Scientist: The target is an HTH gntR-type domain-containing protein from Staphylococcus.

Target sequence: MEFPKKWLTEVSKGEAIAAQIRLDIINGDRSAEQILTENQVAAEFHVSRSPVRDAFKILKQERLIRLERMGAEIVPFTEQQRQELTDIRLMIESFAFTKVVQRDDLDTIVRAMYQALEMMKVSLKFEDAISFTENDLNFHETMVRACEHHYLTHLWKQMKPTMLCMIYISMQRRMDTNVIDFKRIITNHELFVKAIEAQDRKKMYQAFELNFKDLNDDIGAFWAQ

Starting minibinder: SKTPEEIEREDEEFLEEVREDLREHGGKVTKSLLLKAFKYMFDNNSSDAFFMELFMVMFGKPK

Co-folded model of the target and the binder:
């Protein structure tokens, strides 16, 4: 599976190499415990070794490789690790939501969420998995950033490259055959932003609980078998 | 309206419930625990400090 070029237009060569290798590891396109040397990766991507070393540092920080003297050993990305990241994401978003529901100045947040939601609807209509993935993440990130919480934003930024790959792989595998799942995701996002806009605390809780279940259950099932 | 002392006591009681749930499940965070944590934070408008403590209890290193 090729990493979308749209997401590489303003990144370093090291970041671009990391993005492709990250997608390969998460999608299972590279063997677990395979060792990647700087020379092999430099030849594969037609680059010098310097951007490859930068890519390995990025992937090591994300725990997708172990950096050894002879090269990068791939760490398998298992269903357990996917679930663990999803649990952390749900906790971050839960707290972000509690901060958002206490605010009176939600117009900018609500507008940004509606913009992302409308782009998701268009993306589904045209079967655009890249745009759907991007706007689904933007919807959730808008809420997390609205907390203005330094450590939450840092945690989200650390997880974002892996979450992007997980969502994109899920969309690529399922968009043509499971359109009902994506329509339900859009409907649940719409209920969520409408509840925030109305500032109806009971509806806000119910809408988030519904999106909470979608993030935990339905996306995870995309990878089964 | 609750006093700061009442809030702190309730927060600590909830953290102990979380620790017990983790002990009962081998240190693993369950979906039920995540939903309980969300409900607690939502109902009590939990502070940033409490969230960080709760996060570390649920996802930090075992002690």

No binder here has been made or tested; all structures and binding effects are predictions.

What does the binder substitution L34Q do in the first round?

Colleague: It is predicted to weaken binding. L34, on the binder's second helix, rests against the target's D87, M91 and F212. The variant has no reliable pose, but a polar amide probably suits that largely greasy patch less well. The starting design remains the incumbent.

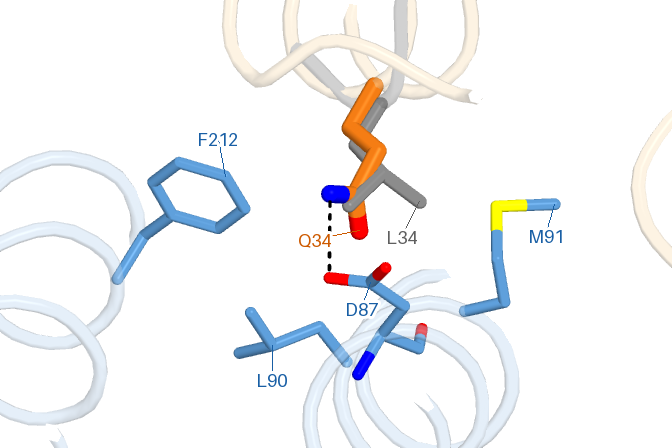
L34Q near target D87, M91 and F212, with the old side chain gray, the new one orange and target residues blue. Here and below, any dashes link polar atoms that lie close in one sampled model; the text follows the consensus of the predictions, so the two can differ.

Scientist: What about F51A, on the third helix?

Colleague: Predicted binding is far worse. F51 lies against the target's M91, F95 and L152. Alanine's placement is uncertain, but its methyl group presumably cannot fill the space the ring leaves.

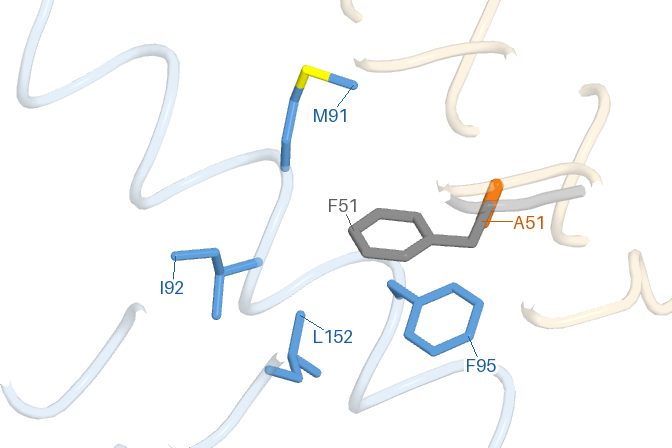
F51A beside target M91, F95 and L152.

Scientist: And L35M, on the second helix?

Colleague: That variant is predicted to bind worse. L35 touches the target's F212, while methionine's contacts are unresolved. Both are hydrophobic, so leucine's branched shape or lower flexibility may matter.

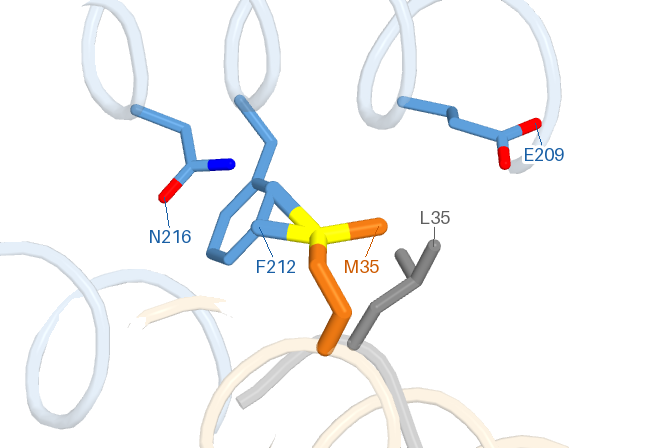
L35M with target E209, F212 and N216.

Scientist: How does L34Y fare?

Colleague: It is predicted to weaken binding greatly. There is no dependable pose, but tyrosine's rigid ring may be too bulky for leucine's place against the target's D87, M91 and F212.

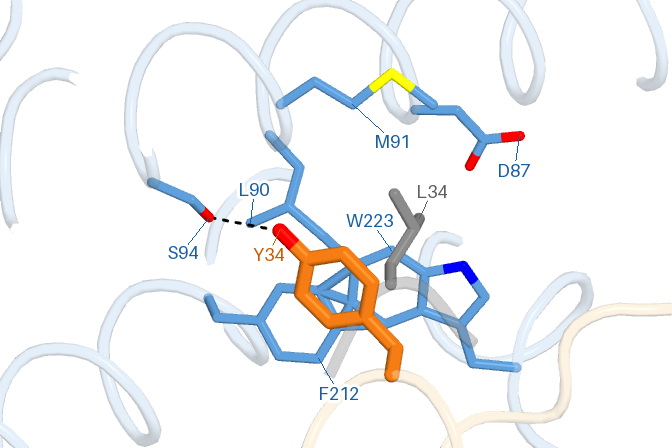
L34Y among target D87, M91, F212 and W223.

Scientist: What happens with F38K?

Colleague: Binding is predicted to be much weaker. From the second helix, F38 nestles against the target's S94, F97, Y205 and F208. Lysine cannot be placed with confidence, but it would likely bring an unpaired charge into an aromatic pocket.

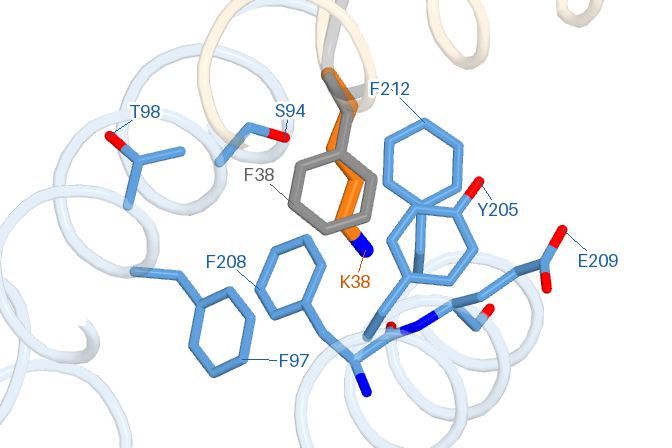
F38K laid onto the earlier design's pose, with target F97, Y205 and F208.

Scientist: And F42I, one helical turn along?

Colleague: It is predicted to bind far worse. F42 meets the target's F97, T98, V101, R201 and Y205, and its backbone hydrogen-bonds to R201. The new arrangement is unclear, though isoleucine plausibly lacks the reach and flat face to cover that surface.

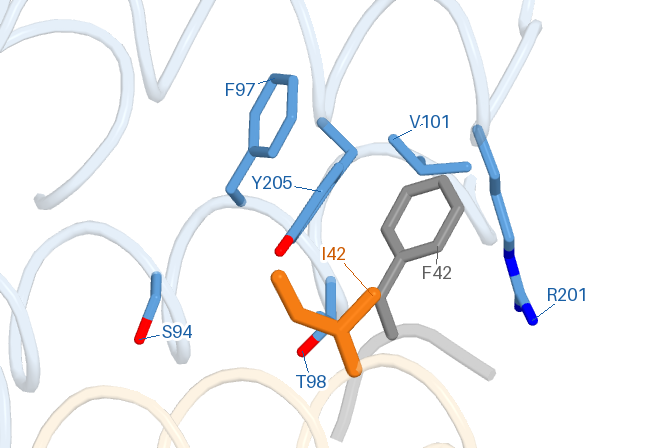
F42I near target F97, T98, V101, R201 and Y205.

Scientist: What does the round with L34H show?

Colleague: A large loss in predicted binding. Whether histidine keeps leucine's contacts with the target's D87, M91 and F212 is uncertain. Alongside tyrosine, it suggests that polar rings fit here even less well than flexible glutamine.

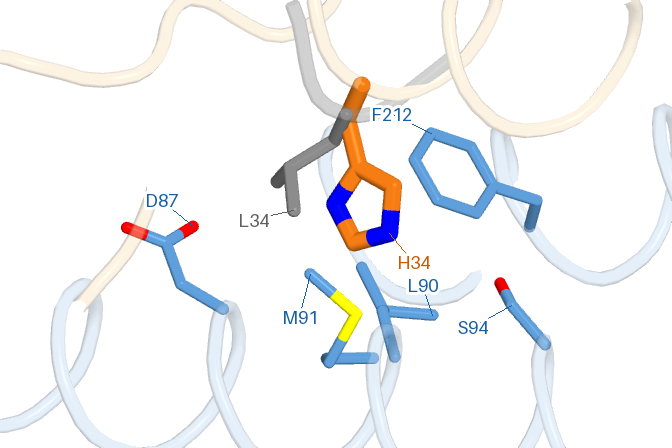
L34H beside target D87, M91 and F212.

Scientist: How about K31T?

Colleague: This substitution is predicted to weaken binding sharply. K31, on the second helix, leans on the target's N216 and forms a salt bridge with its D217. Threonine has no trustworthy pose, but being short and uncharged, it probably cannot replace that pairing.

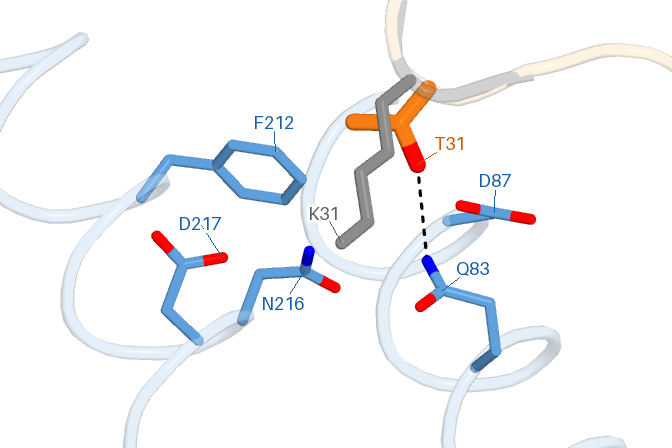
K31T with target D87, N216 and D217.

Scientist: What comes of F51R?

Colleague: Much worse predicted binding. Arginine's position is unsettled, but its charge seems ill suited to the ring's partners, the target's M91, F95 and L152. With the alanine result, this suggests the site needs bulk that is also hydrophobic.

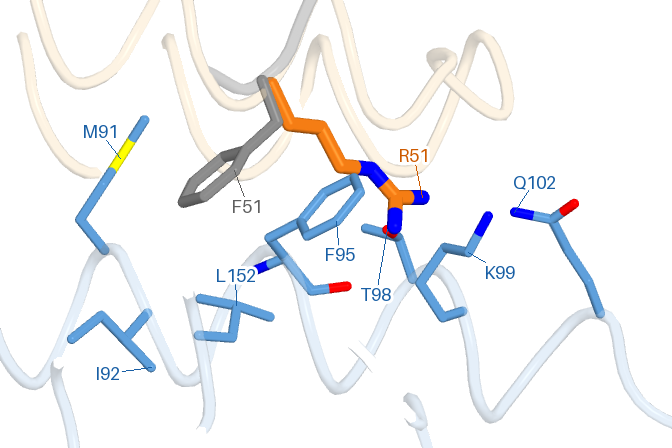
F51R laid onto the earlier design's pose, with target M91, F95 and L152.

Scientist: And F42N?

Colleague: It is predicted to bind far worse, so the starting design is still the incumbent. No clear pose emerges, but small, polar asparagine probably gives up the ring's packing around the target's F97, V101 and Y205. Since hydrophobic isoleucine also loses, size and shape appear to count.

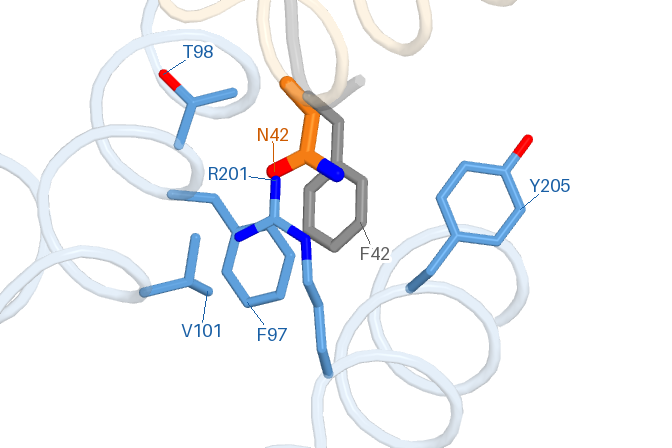
F42N laid onto the earlier design's pose, with target F97, V101 and Y205.

Scientist: What does S46V do, in the loop between the second and third helices?

Colleague: It is predicted to strengthen binding greatly, and the variant becomes the incumbent. Serine only grazes the target's F95, whereas valine packs against it. Valine's methyl groups likely make a better partner for that ring than a hydroxyl does.

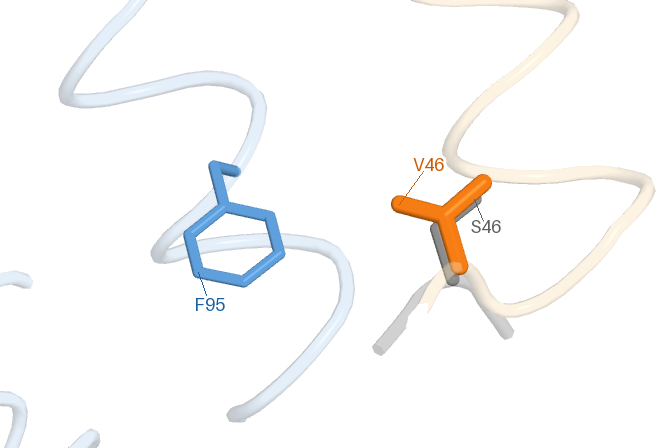
S46V next to target F95.

Scientist: With V46 in place, what about K63L?

Colleague: The variant is predicted to bind better, so the incumbent now carries S46V+K63L. At the binder's C-terminus, K63 just brushes the target's R63, and leucine makes no lasting target contact. Removing repulsion between positive charges might help, but the contacts do not establish a reason.

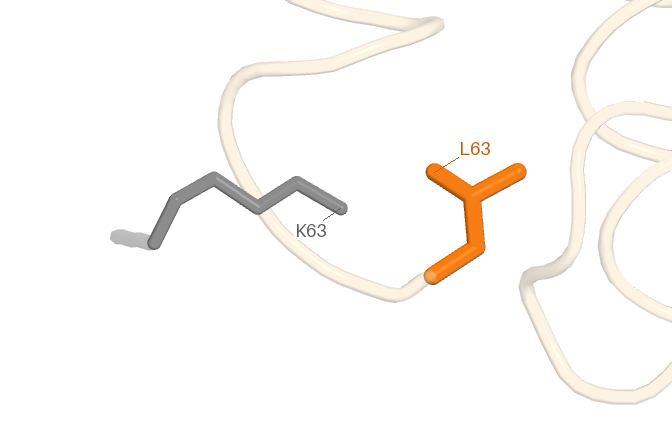
K63L with the old binder laid onto the new pose and no target residue close enough to draw.

Scientist: How does V46T compare with that incumbent?

Colleague: Predicted binding weakens, so valine stays. In the incumbent, V46 packs against the target's F95 and makes a backbone hydrogen bond to its K99. Threonine hardly reaches F95 and lacks that bond, although contacts appear elsewhere, including a salt bridge from binder K31 to target D87. Threonine resembles valine in shape but has a hydroxyl like serine, which points to a preference for nonpolar surface.

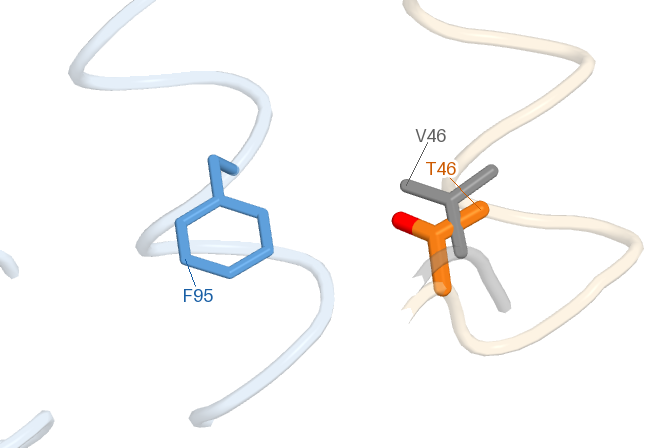
V46T next to target F95.

Scientist: And D48N, on the third helix?

Colleague: It is predicted to bind far worse. Both side chains sit against H149 in a target loop, so that contact does not explain it. Charge may matter, since D48 forms a salt bridge with the target's K99 in the starting design, though not in the incumbent. Among other shifts, binder K31 loses its hydrogen bonds to target N216, and binder F38 loses contact with target F212.

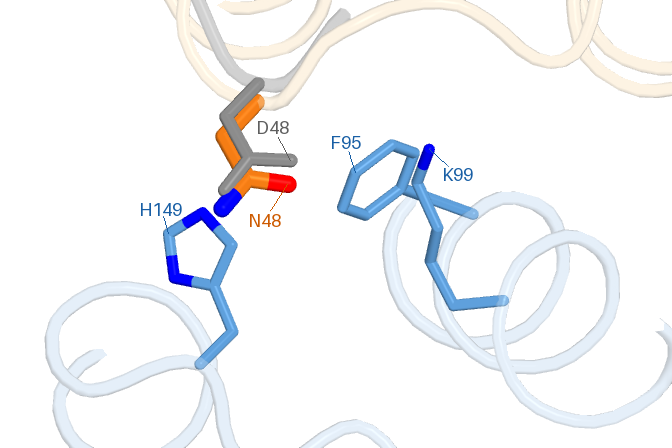
D48N with target F95, K99 and H149.

Scientist: What is the effect of F59I, further along that helix?

Colleague: It is predicted to weaken binding greatly. Isoleucine touches the same target residues as phenylalanine, D87, I88 and M91, but perhaps covers them less fully. Other contacts rearrange too: binder L34 leaves target M91 and binder K31 loses its hydrogen bonds to target N216, while binder K39 gains contact with target Y205.

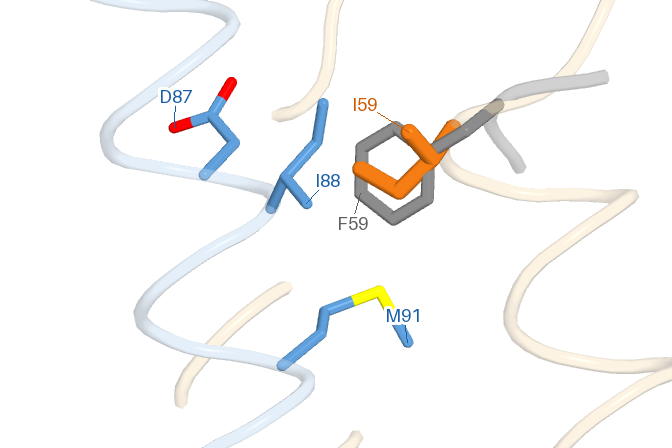
F59I beside target D87, I88 and M91.

Scientist: What does L34Q do in the S46V+K63L background?

Colleague: Here too it is predicted to bind worse. Leucine contacts the target's D87 and M91, whereas glutamine hydrogen-bonds to D87 and trades M91 for F212. Binder A37 also loses M91, and binder K31 swaps its hydrogen bonds to target N216 for a salt bridge with D217. The new polar contacts apparently do not repay what is lost.

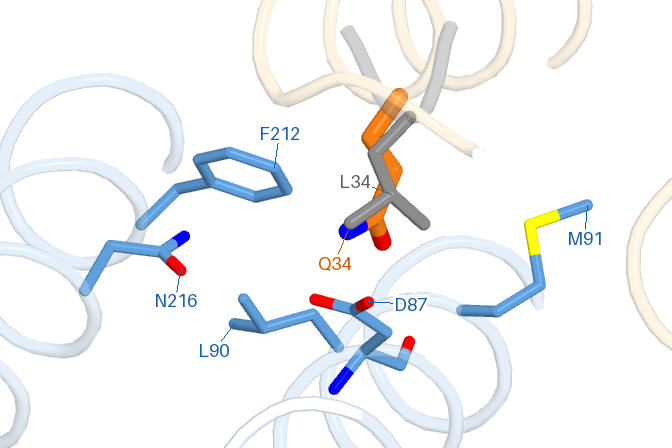
L34Q among target D87, M91, F212 and N216.

Scientist: Which design ranks best overall?

Colleague: S46V+K63L, which is predicted to bind far better than the start and has a confidently modelled interface.

Its sequence: SKTPEEIEREDEEFLEEVREDLREHGGKVTKSLLLKAFKYMFDNNVSDAFFMELFMVMFGKPL

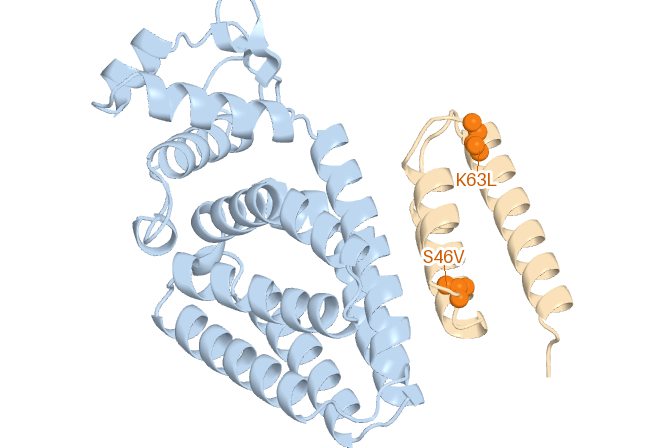
The final complex, with the target pale blue, the binder pale orange and the side chains changed by S46V+K63L as orange spheres.

Scientist: So what does this target want from a binder?

Colleague: The predictions favor close hydrophobic packing along its helices. On the binder, that means phenylalanine at 38 and 42 against the target's F97 and Y205, at 51 against its M91, F95 and L152, and at 59 against its I88 and M91. They also favor the binder's leucines at 34 and 35, and valine at 46 against the target's F95. Around that core, they prefer the binder's charged K31 and D48, near the target's D217 and H149 respectively. Leucine is preferred to lysine at binder position 63, for unclear reasons.

They argue against putting polar or charged side chains in the core, shrinking its phenylalanines, placing polar rings at 34 or methionine at 35, and neutralizing K31 or D48.